# A minibinder interface on a Leptospira pyrophosphokinase

The starting design is an 88-residue helical minibinder that lays its first helix against 2-amino-4-hydroxy-6-hydroxymethyldihydropteridine pyrophosphokinase from Leptospira. All structures and binding outcomes described here are computed, and none is measured.

Target sequence: MKYSNIAFLSLGSNIGDRHHFMDQAIWEISTLPELQILKQSERLETAPLENTNQPYFLNQILKVMVSSAFTLPCLLDSLQGIEDKLGRKRRSWKGPREIDIDILTYEAVVMKTDFLHLPHHSLYSRPFIKQLLTDMGEIGVYALYTELNHEKHYSTV

Starting binder sequence: MKLTKKQKEQIQFYVGVQKLFGKNKKKGEKEQEKIVEEEGLNPKNAKKLVKLNNKFEKNGISDDEYFKQLEKVKKDFSKEEKEIIMKL

On binder helix 1, Ile11 sits in a hydrophobic patch formed by target Leu72, Pro73, Met111, Phe115 and Leu116. To one side, binder Lys8 forms a salt bridge with target Asp77. To the other, binder Gln18 hydrogen-bonds to the backbone of target Val110. Helices 3 and 4 add contacts along target Val110 to Lys112.

All mutations are in the binder. Each variant is made from, and compared with, the running best, initially the starting design.

## The binding face of helix 1

Ile11→Tyr/Tyr14→Trp is predicted to bind worse. Binder Trp14 keeps the contacts with target Met111 and Thr113, whereas Tyr11 gains a hydrogen bond to target Thr113 but leaves Leu72, Pro73 and Leu116. The polar contact may be poor compensation for lost hydrophobic packing, although neither mutation is tested alone.

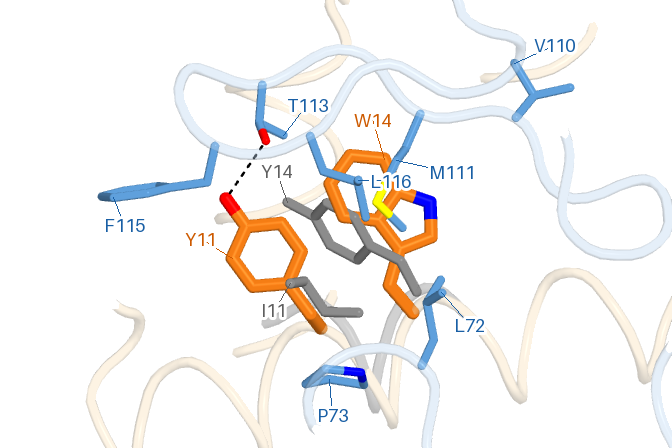
Ile11→Tyr/Tyr14→Trp near target Leu72, Met111 and Thr113, with old side chains in gray, new ones in orange and target residues in blue. The close-ups each come from a single predicted structure, whose polar contacts are dashed; the discussion ignores those that don't recur across predictions.

Gln7→Ile/Gln12→His ranks far worse. The new side chains touch the same target residues as the old, Phe115 and Thr71 respectively, but binder Gln10 and Ile11 both lose contact with target Phe115. Poorer coverage of that aromatic ring may contribute.

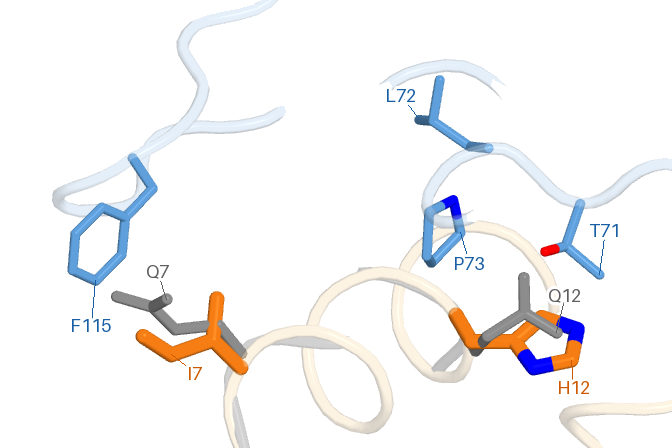
Gln7→Ile/Gln12→His beside target Thr71, Pro73 and Phe115.

With Gln18→Ala/Lys19→Gln, predicted affinity is essentially unchanged, and the pair is not kept. Binder Ala18 still touches target Val109 but gives up both packing and the hydrogen bond at Val110. Binder Gln19 hydrogen-bonds to target Asn5, which the lysine only grazes, so a gain may offset a loss.

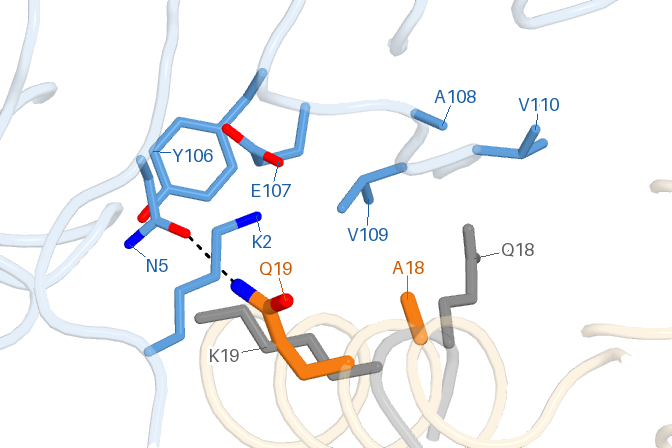
Gln18→Ala/Lys19→Gln with target Asn5, Tyr106, Val109 and Val110.

Predicted affinity decreases with Ile11→Tyr/Gln12→Asn. Binder Tyr11 again hydrogen-bonds to target Thr113, this time trading Leu72 and Phe115 for Leu76. Binder Asn12 keeps target Thr71 and adds Pro73. The decline of both tyrosine variants suggests that the patch suits a compact aliphatic side chain, though each carries a second mutation.

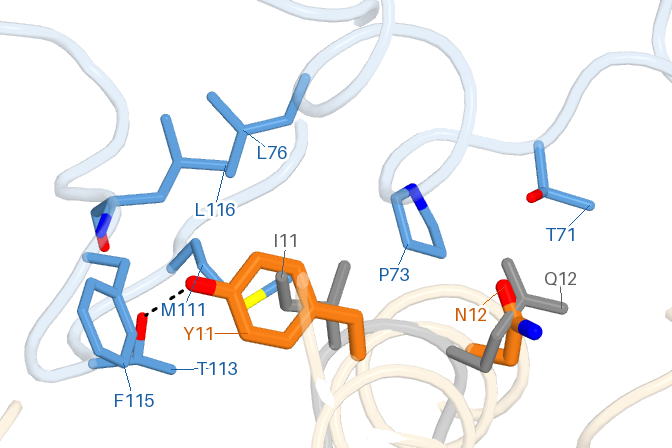
Ile11→Tyr/Gln12→Asn among target Thr71, Pro73, Leu76 and Thr113.

Gln7→Ile/Gln18→Ile is predicted to be severely damaging. Binder Ile7 stays against target Phe115. Binder Ile18 keeps target Val109 but loses Val110, and its hydrocarbon side chain cannot replace the amide as a hydrogen-bond donor. This pair alone does not show how the penalty is divided.

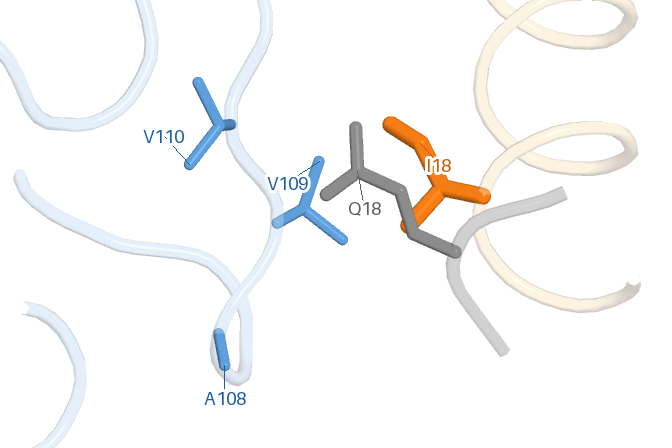
Gln18→Ile beside target Ala108, Val109 and Val110.

Lys8→Arg/Gln18→Thr is predicted to be tolerated, without a gain to carry forward. Arginine preserves the positive charge, the salt bridge to target Asp77 and the packing against Pro73. Threonine retains only target Val109, while binder Lys25 gains a salt bridge to target Glu147. The hydrogen bond to target Val110 again appears dispensable, at least alongside other changes.

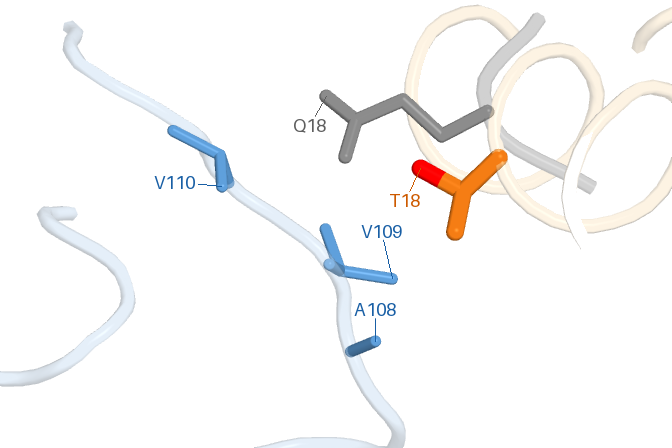
Gln18→Thr facing target Ala108, Val109 and Val110.

## Helix 4, the N-terminus and the central patch

Val15→Arg/Asp63→Glu ranks far worse. In the running best, binder Val15 rests on target Leu72, and Asp63 of helix 4 meets target Lys112. The variant cannot be placed reliably, so its contacts are unknown. A long, charged side chain at a hydrophobic contact is a plausible cause, but the glutamate may also contribute.

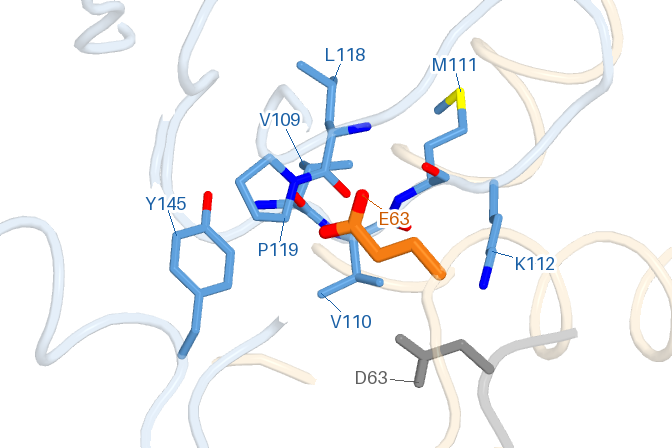
Asp63→Glu near target Val110, Met111 and Lys112, with the variant laid onto the earlier design's pose.

On its own, Asp63→Ile is predicted to be harmless but no better, and is not retained. The isoleucine exchanges target Lys112 for Val110, His153 and Tyr154. Elsewhere, binder Val15 loses target Leu72, and the backbone of binder Leu3 hydrogen-bonds to target Asp77. Position 63 apparently does not require a negative charge.

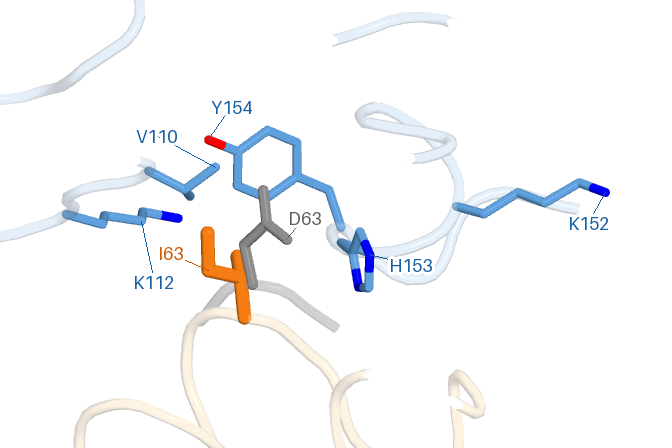
Asp63→Ile with target Val110, Lys112, His153 and Tyr154.

Predicted affinity decreases sharply with Gln18→Ile alone. Contact with target Val109 remains, while the packing and hydrogen bond at Val110 disappear. This mutation could therefore account for the earlier result with Gln7→Ile/Gln18→Ile. However, the tolerated alanine and threonine variants lose the same contacts, so isoleucine's nonpolar bulk may matter more than the missing bond.

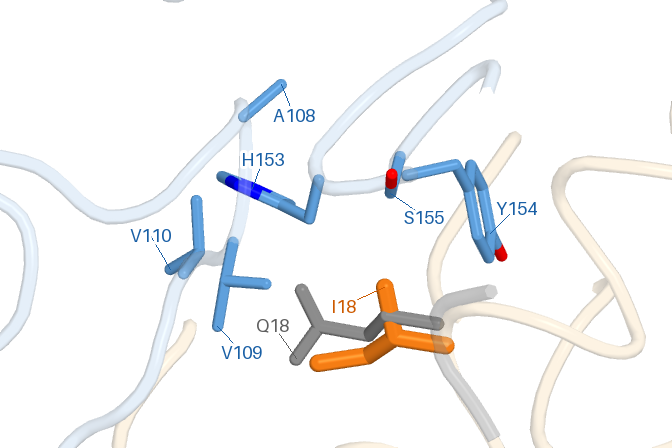
Gln18→Ile near target Val109, Val110, His153 and Tyr154.

Met1→Lys, in the N-terminal loop, ranks about level with the running best and is not adopted. A backbone hydrogen bond to target Gln80 gives way to packing on that residue and a salt bridge with target Glu83. Binder Asn59 also reaches target Asn149. Peripheral ion pairs compete with water, which may explain the lack of benefit.

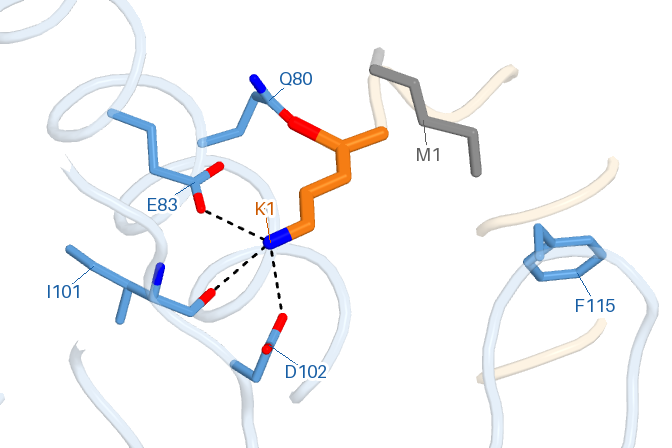
Met1→Lys beside target Gln80, Glu83 and Phe115.

Ile11→Asp/Val15→Tyr is predicted to bind far worse. Both original side chains touch target Leu72, and the variant has no dependable binding geometry. Burying a carboxylate in this nonpolar patch would be costly, although the larger tyrosine may also interfere.

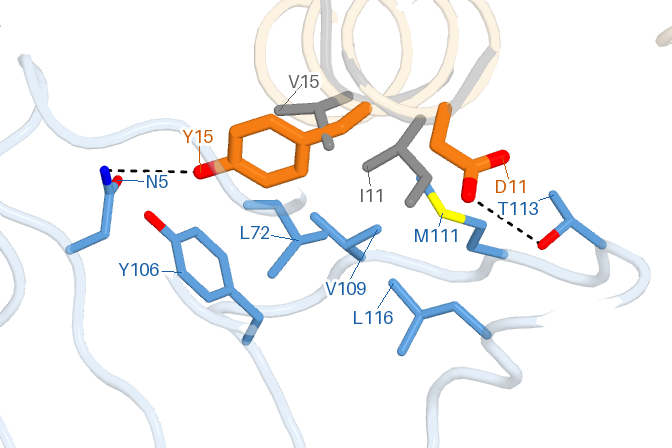
Ile11→Asp/Val15→Tyr with target Leu72, Tyr106, Met111 and Leu116.

The single mutation Ile11→Asn is predicted to be very harmful. The isoleucine spans the hydrophobic patch, whereas the variant's position on the target is uncertain. Because asparagine is neutral and only somewhat smaller, the result suggests that position 11 needs hydrophobic character. The starting design remains the running best.

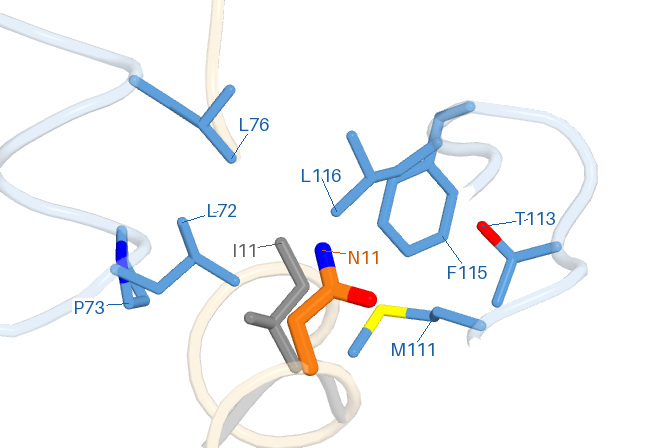
Ile11→Asn among target Leu72, Pro73, Met111, Phe115 and Leu116, with the variant laid onto the earlier design's pose.

## Around target Val110 and Lys112

Gly22→Glu/Phe67→Gln is predicted to be advantageous and becomes the running best. On helix 4, Phe67 lies against target Val110, Met111 and Lys112, whereas Gln67 concentrates on target Lys112 and hydrogen-bonds to its backbone. The binder shifts, bringing its Gln10, Val15 and Gln18 against target Met111, Tyr106 and Ala108 respectively, while the hydrogen bond to target Val110 is lost.

An amide suits an available backbone group on a strand. Binder position 22 makes no stable target contact before or after, but replacing glycine could stabilize helix 1. Either mutation, or both, may supply the gain.

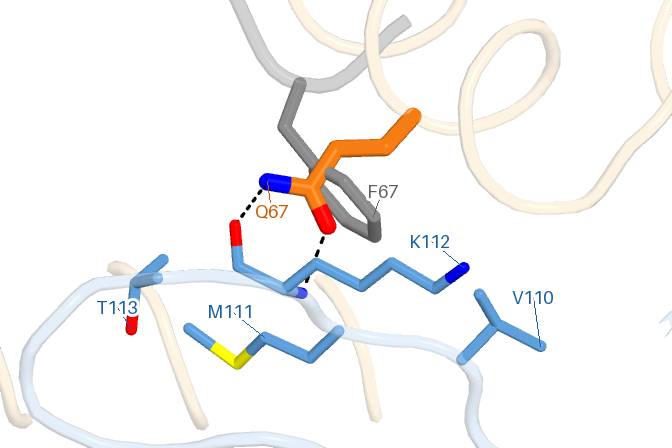
Phe67→Gln alongside target Val110, Met111, Lys112 and Thr113.

Against this new running best, Ile61→Glu ranks worse. The isoleucine, in a binder loop, only brushes target Val157, and glutamate finds no lasting partner. The binder moves: its Tyr14 gains a hydrogen bond to the backbone of target Val110, but its Leu3, Gln10 and Val15 lose target Pro73, Met111 and Tyr106 respectively. The penalty seems to be indirect.

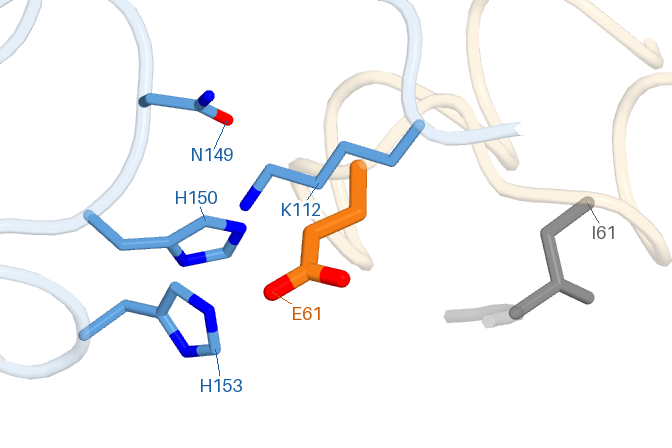
Ile61→Glu near target Lys112, Asn149, His150 and His153, with the old binder laid onto the new pose.

Gln18→Met brings a large decrease in predicted affinity. Glutamine rests against target Ala108 and Val109, whereas methionine only skims that loop. As the pose shifts, binder Tyr14 engages target Val109 and Val110, but binder Met1, Leu3 and Gln10 lose packing contacts. As with isoleucine, a sizeable nonpolar side chain appears ill suited here.

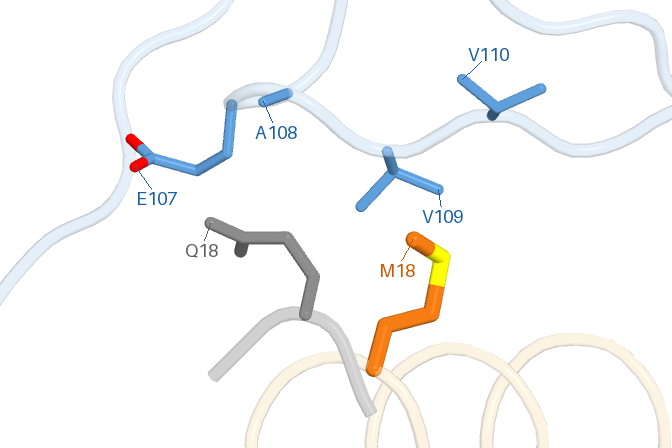
Gln18→Met by target Glu107, Ala108, Val109 and Val110.

Phe56→Trp, on helix 3, is predicted to bind better and joins the running best. Both rings contact target Val110, and the larger indole may cover it more fully. Binder Gln18 leaves target Ala108 and recovers its packing and hydrogen bond at target Val110, while binder Val15 gains target Val109. The improvement comes despite a lost salt bridge between binder Asp64 and target Lys112.

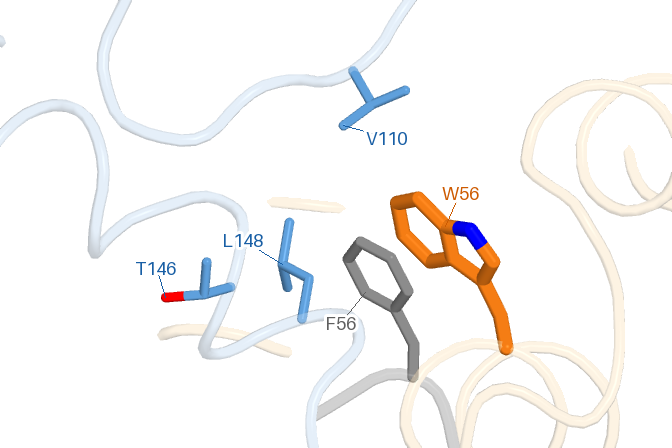
Phe56→Trp with target Val110, Thr146 and Leu148.

## The N-terminal loop

Met1→Val is predicted to be harmful and is not kept. The backbone hydrogen bond to target Gln80 survives, but the contact that methionine now makes with target Phe115 does not. Valine is probably too short to reach the ring.

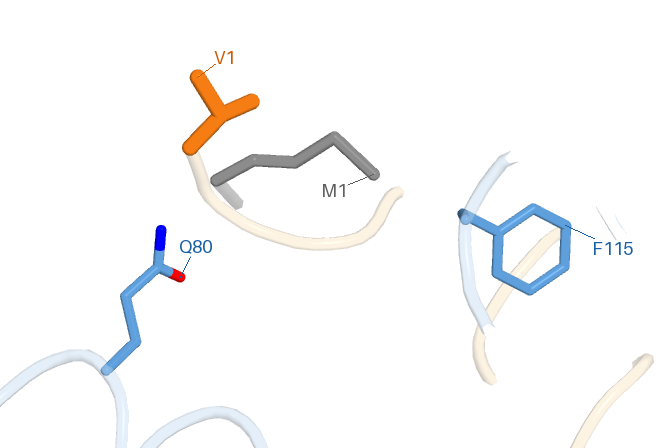
Met1→Val beside target Gln80 and Phe115.

## The complete interface

The best design overall carries Gly22→Glu/Phe56→Trp/Phe67→Gln. It ranks far better than the starting design, and its interface is predicted with confidence.

Final binder sequence: MKLTKKQKEQIQFYVGVQKLFEKNKKKGEKEQEKIVEEEGLNPKNAKKLVKLNNKWEKNGISDDEYQKQLEKVKKDFSKEEKEIIMKL

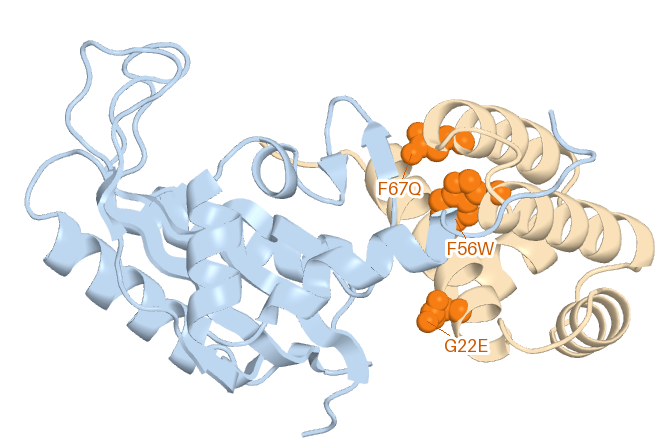
The final complex, with the target in pale blue, the binder in pale orange and binder Glu22, Trp56 and Gln67 as orange spheres.

The predictions favor a helix with compact hydrophobic side chains at its center: binder Ile11 in the patch around target Leu72, Met111 and Leu116, with binder Val15 alongside. Binder Met1, Leu3, Gln7 and Gln10 surround target Phe115, and a positive charge at position 8 pairs with target Asp77. At target Val110, they favor tryptophan at binder position 56 and glutamine at 18, where alanine and threonine are also tolerated in double mutants. Binder Gln67, which bonds to the backbone of target Lys112, is favored together with Glu22.

The predictions argue against asparagine at binder position 11, isoleucine or methionine at 18, glutamate at 61 and valine at 1. Aspartate or tyrosine at 11, bulky residues at 15 and isoleucine at 7 also look unfavorable, though that evidence comes only from paired mutations.